The target was a toxin from Robiginitomaculum sp., or possibly one domain of it.

Target sequence: MVLNLKISDYAKSQIKGIADYGRKHWGELQSDEYVNDLFGVLEMLQQYPNAGRLFEYDWAHFVNEKIYLFPNNSHQIFYLVSENAVEIIAIGGSWQLPENVLP

Starting antibody Fv, with heavy (HC) and light (LC) chains each numbered sequentially: VH: EVQLQQSGAELVKPGASVKLSCTASGFDIEDQTMHWVKQRPEKGLEWIGRILADLDVIKYDPKFQDKATITADTSSNTAYLQLSSLTSEDTAVYYCAGISRTTSNYWGQGTTLTVSS VL: DIQMTQSPASLSASVGETVTITCRASGNINNKLAWYQQKQGKSPQLLVYNAANLVDGVPSRFSGSGSGTQYSLKINSLQPEDFGSYYCQHFSFTSHTFGGGTKLEIK

Every structure and binding effect described here was computed, not measured.

Carrying LC I29V+N50L, the first candidate was predicted to be a far weaker binder than its parent, the starting design. LC I29 in CDR-L1 had no steady contact with the target, and LC N50 in CDR-L2 only grazed target V2. The candidate could not be placed reliably on the target, and those sparse contacts did not explain why. Neither replacement was kept.

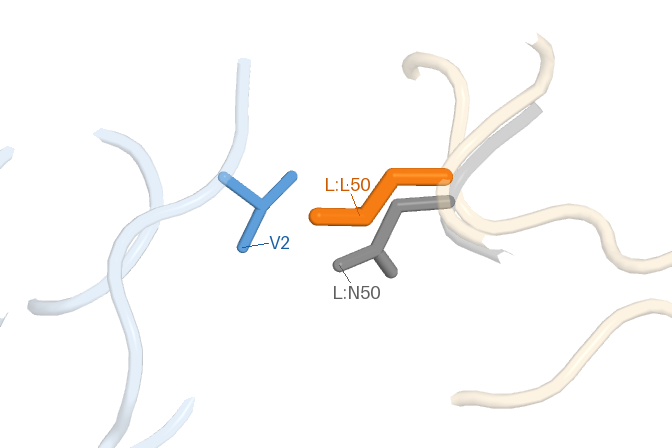
LC N50L overlaid on the parent's pose near target V2, with the old side chain gray, the new one orange and target residues blue. Each close-up shows one of several predicted models, with close polar atoms joined by dashes; a bond that most other predictions lack is treated as absent in the text.

The computed outcome of LC I29L alone was a less stable complex, again with no dependable pose. Leucine has the same size as isoleucine but branches differently. Since this position did not engage the target, the isoleucine may have supported the shape of CDR-L1 from within. The parent stayed.

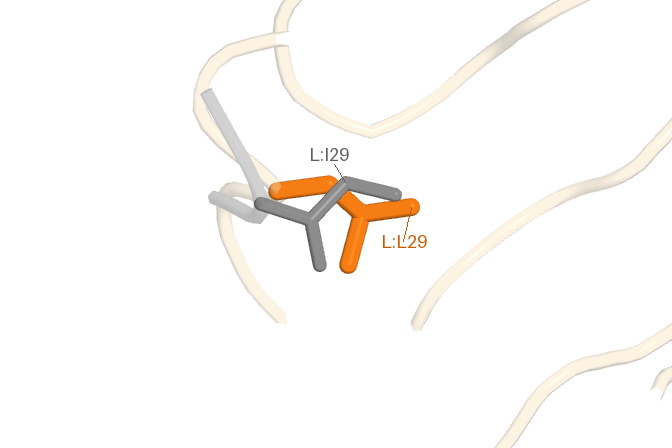
LC I29L overlaid on the parent's pose, with no target residue close enough to draw.

By the model's reckoning, HC D31R + LC F93W made a much weaker binder, with no trustworthy pose. HC D31 in CDR-H1 had no lasting target contact. LC F93 in CDR-L3, however, lay against target L5, F39 and E43, and its backbone hydrogen-bonded to E43. The larger tryptophan may have crowded that site, though the charge reversal in CDR-H1 could also have contributed. Both were discarded.

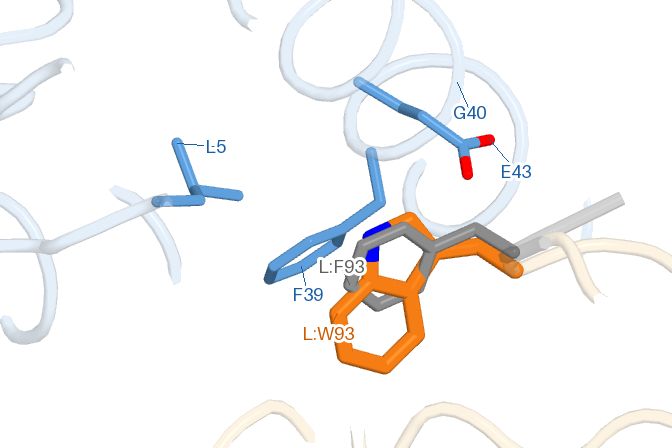
LC F93W overlaid on the parent's pose beside target L5, F39, G40 and E43.

The model said HC D31F + LC K32G greatly weakened the interface, leaving its geometry uncertain. LC K32 in CDR-L1 had rested against target E43 and formed a salt bridge with it. Glycine can do neither and makes a loop more flexible, a plausible cost that could not be separated from that of the phenylalanine at HC 31. The parent was retained.

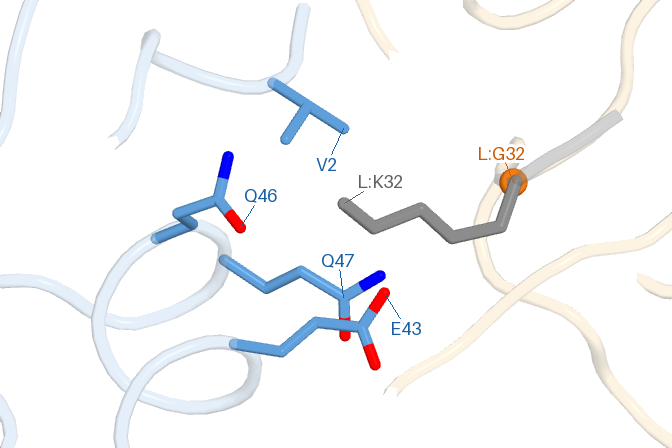
LC K32G overlaid on the parent's pose near target V2, E43, Q46 and Q47.

Next to the parent, the LC F93Y candidate was predicted to bind far worse and had no reliable pose. Tyrosine adds only a hydroxyl to the ring that met target L5, F39 and E43. That polar group may have been hard to accommodate in this parent's arrangement, but no contacts were available to confirm it. The replacement was not adopted.

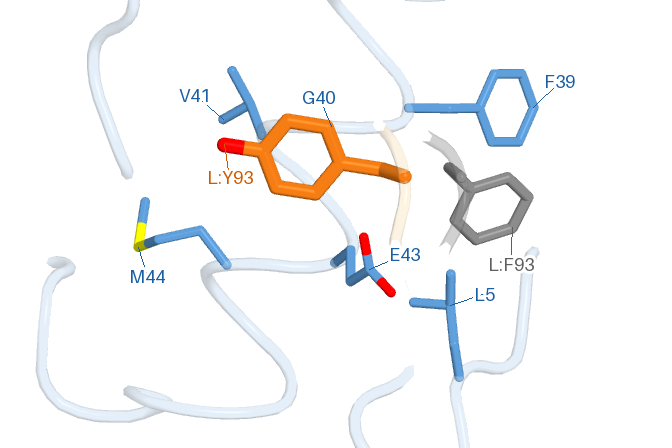
LC F93Y overlaid on the parent's pose among target L5, F39, G40, V41, E43 and M44.

Following HC L55F, the binder was expected to hold the target more tightly. The leucine in CDR-H2 had nestled against target I15, K16 and F39, with a backbone hydrogen bond to R23. Phenylalanine kept all of this and also reached target K12. Lysines offer long hydrocarbon stems below their charged tips, so a broad ring probably covered this helical patch more fully. This candidate became the parent.

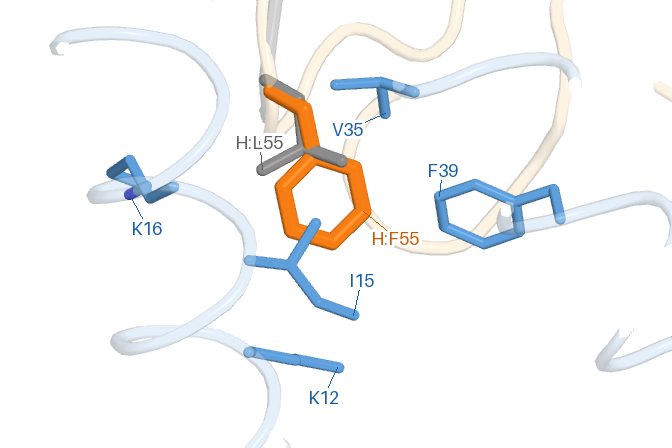
HC L55F beside target K12, I15, K16, V35 and F39.

With HC V57L + LC F93L, the binder was probably far weaker than the parent, and its placement was unresolved. HC V57 in CDR-H2 had fitted against target D32 and V35, while LC F93 met F39 and E43 in this parent. A longer side chain at the first site or the loss of a flat ring at the second could have spoiled the fit. Neither was carried forward.

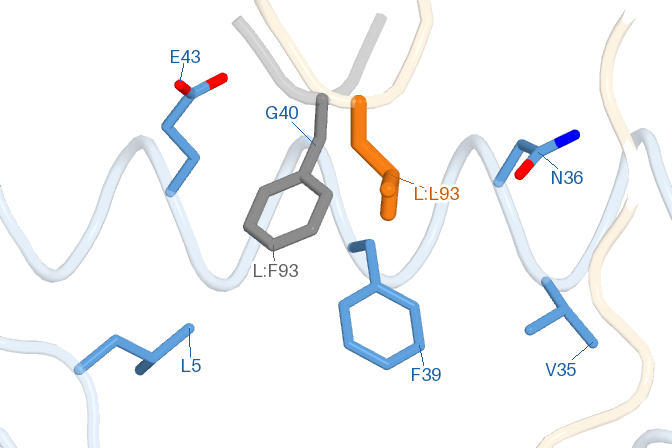
LC F93L overlaid on the parent's pose near target L5, N36, F39 and E43.

For HC I58R+R101N, the predicted outcome was a more stable complex. HC I58 in CDR-H2 had offered only a backbone hydrogen bond to target N36. Arginine kept it, added another to D32, leaned on E28 and formed salt bridges with both E28 and D32, a natural match for this acidic patch. In CDR-H3, HC R101 had merely brushed target L5, and the asparagine made no steady contact.

Elsewhere, HC D56 gained close contact and a salt bridge with target R23, and LC T94 gained a hydrogen bond to target E43, while LC K32 stopped resting against E43. The contacts pointed to HC R58 as the likelier source of the gain, although it was not tested alone. Both replacements entered the parent.

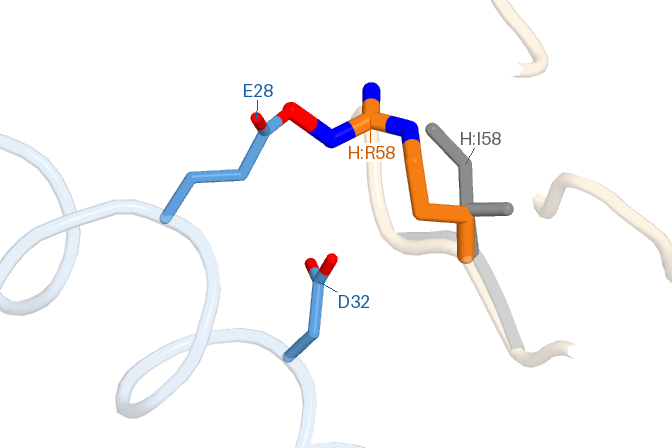
HC I58R beside target E28 and D32.

As the model reckoned it, HC D54E + LC F93Y gave a stronger binder. HC 54 in CDR-H2 traded a salt bridge with target K16 for contact along K12. The tyrosine kept the phenylalanine's contacts with target F39 and E43, including the backbone hydrogen bond, and extended to L5 and I7 on a target strand. LC N30 lost its close contact with target Q47.

LC F93Y alone had fared very poorly in the starting design, so its effect appeared to depend on context, whether from HC E54 or from the replacements adopted in between. This candidate became the parent.

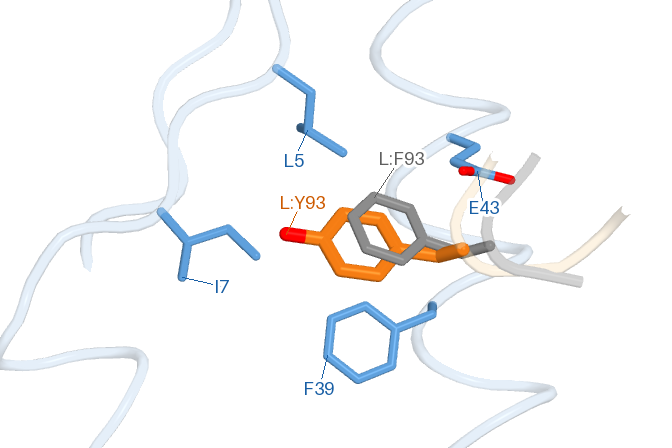
LC F93Y beside target L5, I7, F39 and E43.

According to the model, HC L52A + LC N30S weakened the interface. HC L52 in CDR-H2 had lain against target F39, and alanine fell short of it. In CDR-L1, serine exchanged the asparagine's contact with target V2 for a hydrogen bond to Q47. LC Y93 also lost target L5, and LC T94 lost both F39 and its hydrogen bond to E43. Thinner coverage of F39 may have outweighed the new polar bond. The parent stood.

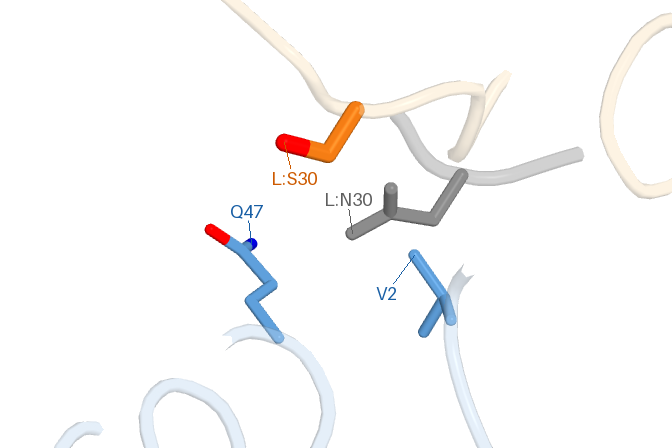
LC N30S near target V2 and Q47.

Compared with the parent, HC L52Y + LC T94S was predicted to bind worse. Tyrosine still met target F39, but its bulk reached nothing new. In CDR-L3, serine kept the hydrogen bond to target E43 and added one through its backbone, yet lost the threonine's contact with F39, presumably for lack of the methyl group. LC N30 regained contact with target Q47, but the pair was rejected.

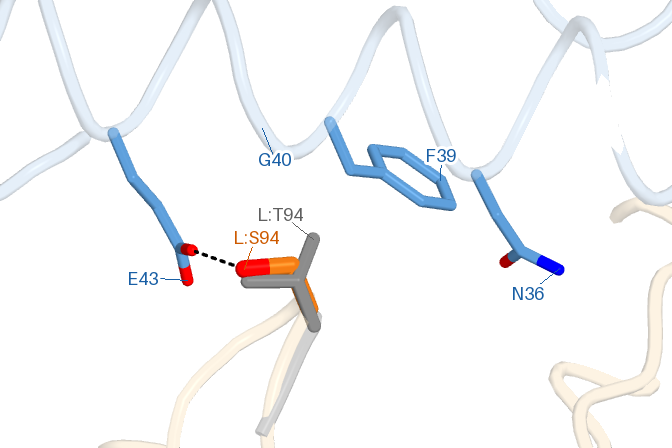
LC T94S near target N36, F39, G40 and E43.

After HC R50E, the binder was expected to bind less tightly. The arginine in CDR-H2 had hydrogen-bonded to target N36, whereas glutamate made no steady contact, and LC T94 slipped off target F39. Glutamate is shorter and normally cannot donate a hydrogen bond, which probably explained the loss of the link to N36. The arginine stayed.

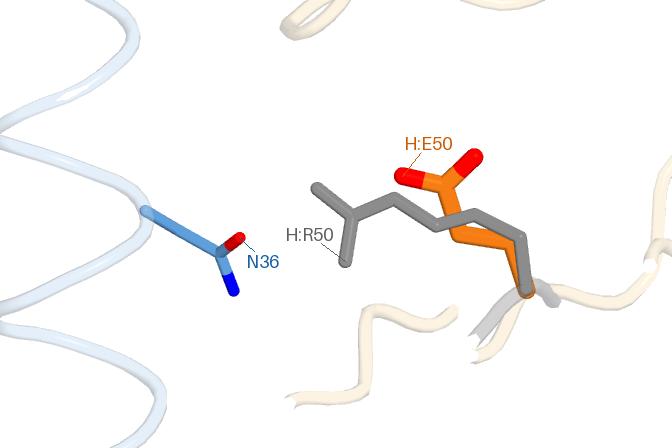
HC R50E near target N36.

Carrying HC L52E+E54T, the binder was probably weaker than the parent. Glutamate at HC 52 still touched target F39, but put a charge against a nonpolar ring. Threonine at HC 54 gave up target K12 and only skimmed K16, while removing a negative charge near those lysines. Either change could have been costly, and neither was kept.

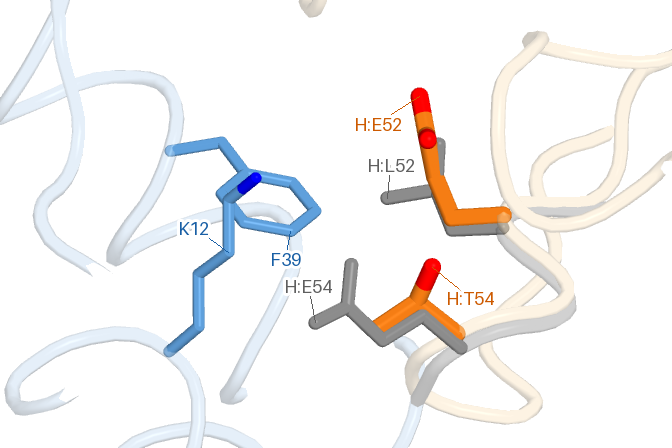
HC L52E and E54T near target K12 and F39.

The modelled outcome of HC L52I+R58L was a greatly destabilized complex. Isoleucine lost target F39 and made only glancing contact with N36. Leucine at HC 58 preserved the backbone hydrogen bonds to target D32 and N36, but lost the salt bridges and the contact with E28. HC D56 also lost its salt bridge and close fit with target R23, and LC Y93 left target L5. The HC D56 bridge had arrived with HC R58, suggesting that these charge pairs supported one another. The parent was unchanged.

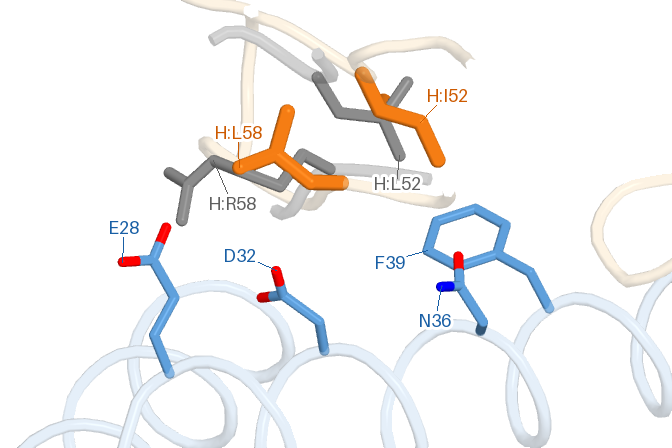
HC R58L and L52I near target E28, D32, N36 and F39.

In the model's estimate, HC D56T+V57I was a far weaker binder. Threonine retained the backbone hydrogen bond to target R23, but not the aspartate's salt bridge or close fit. Isoleucine touched target V35 but no longer D32. The pose shifted, and HC R58 stopped leaning on target E28. The lost charge, the extra bulk or both may have unseated CDR-H2, and the candidate was dropped.

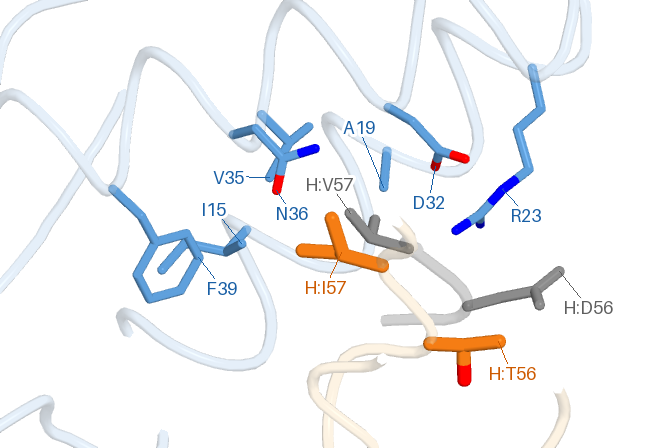
HC V57I and D56T near target R23, D32, V35, N36 and F39.

The model said LC N31M left the interface about as strong as before. The asparagine in CDR-L1 had no steady target contact, and methionine only brushed target V2. Such a light touch on a loop at the edge of the site probably buried too little surface to matter. The parent remained in place.

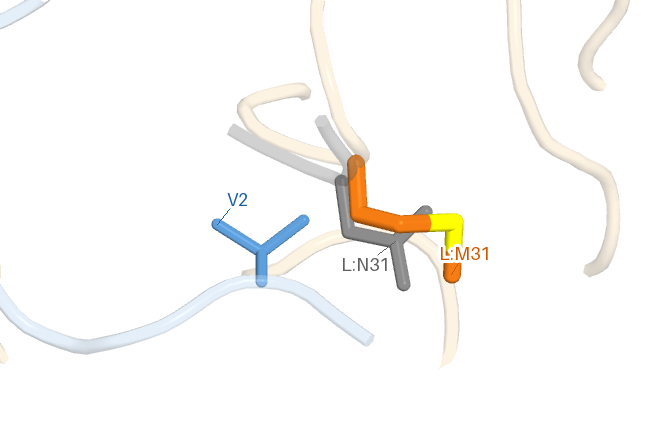
LC N31M near target V2.

Next to the parent, HC N101R + LC T94R was predicted to bind worse. The restored arginine in CDR-H3 hydrogen-bonded to target Q46, where asparagine had made no steady contact. LC R94 formed a salt bridge with target D37, hydrogen-bonded to its backbone and lay against G40, but gave up the threonine's links to F39 and E43. LC N30 and K32 regained contact with target Q47 and E43, respectively, while LC Y93 lost target L5. The new polar contacts apparently did not repay what CDR-L3 had lost, and the pair was not kept.

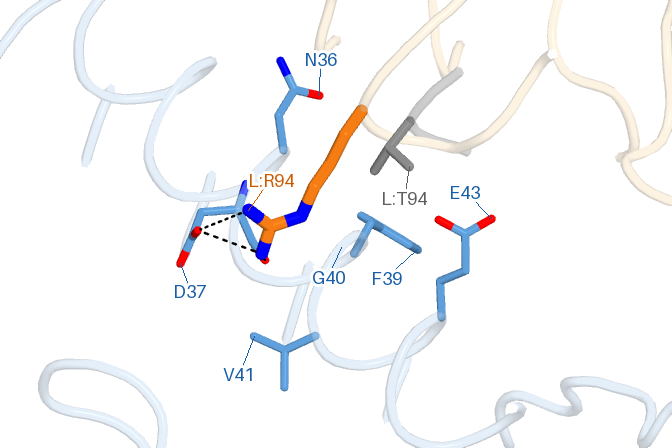
LC T94R near target N36, D37, F39, G40, V41 and E43.

The best design overall thus carried HC D54E+L55F+I58R+R101N and LC F93Y. It was predicted to bind far better than the starting design, with a confidently modelled interface.

Final sequence: VH: EVQLQQSGAELVKPGASVKLSCTASGFDIEDQTMHWVKQRPEKGLEWIGRILAEFDVRKYDPKFQDKATITADTSSNTAYLQLSSLTSEDTAVYYCAGISNTTSNYWGQGTTLTVSS VL: DIQMTQSPASLSASVGETVTITCRASGNINNKLAWYQQKQGKSPQLLVYNAANLVDGVPSRFSGSGSGTQYSLKINSLQPEDFGSYYCQHFSYTSHTFGGGTKLEIK

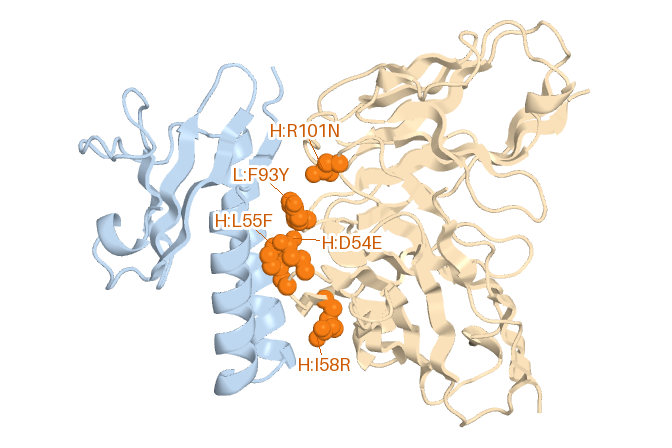
The whole final complex, with the target pale blue, the binder pale orange and side chains that differ from the start shown as orange spheres.

Taken together, the predictions favored a binder in which CDR-H2 and CDR-L3 carried the interface and converged on target F39. They preferred phenylalanine at HC 55 for the patch formed by target K12, I15, K16 and F39, and leucine at HC 52 against F39. At LC 94, they favored threonine, which both touched target F39 and hydrogen-bonded to E43. LC 93 suited a single aromatic ring, with tyrosine reaching target L5 and I7, though it was favored only alongside the HC replacements.

Around this core, the predictions favored matched polar groups: arginine at HC 58 for target E28 and D32, aspartate at HC 56 for target R23, glutamate at HC 54 beside target K12, and arginine at HC 50 to hydrogen-bond with target N36. A compact valine at HC 57 fitted against target D32 and V35.

The changes to avoid, by these predictions, were removing or reversing those charges, enlarging HC 57, replacing HC L52 or LC I29, and trading contact with target F39 for extra polar bonds. Most of that evidence came from paired replacements, so it applied more firmly to the combinations than to any one position.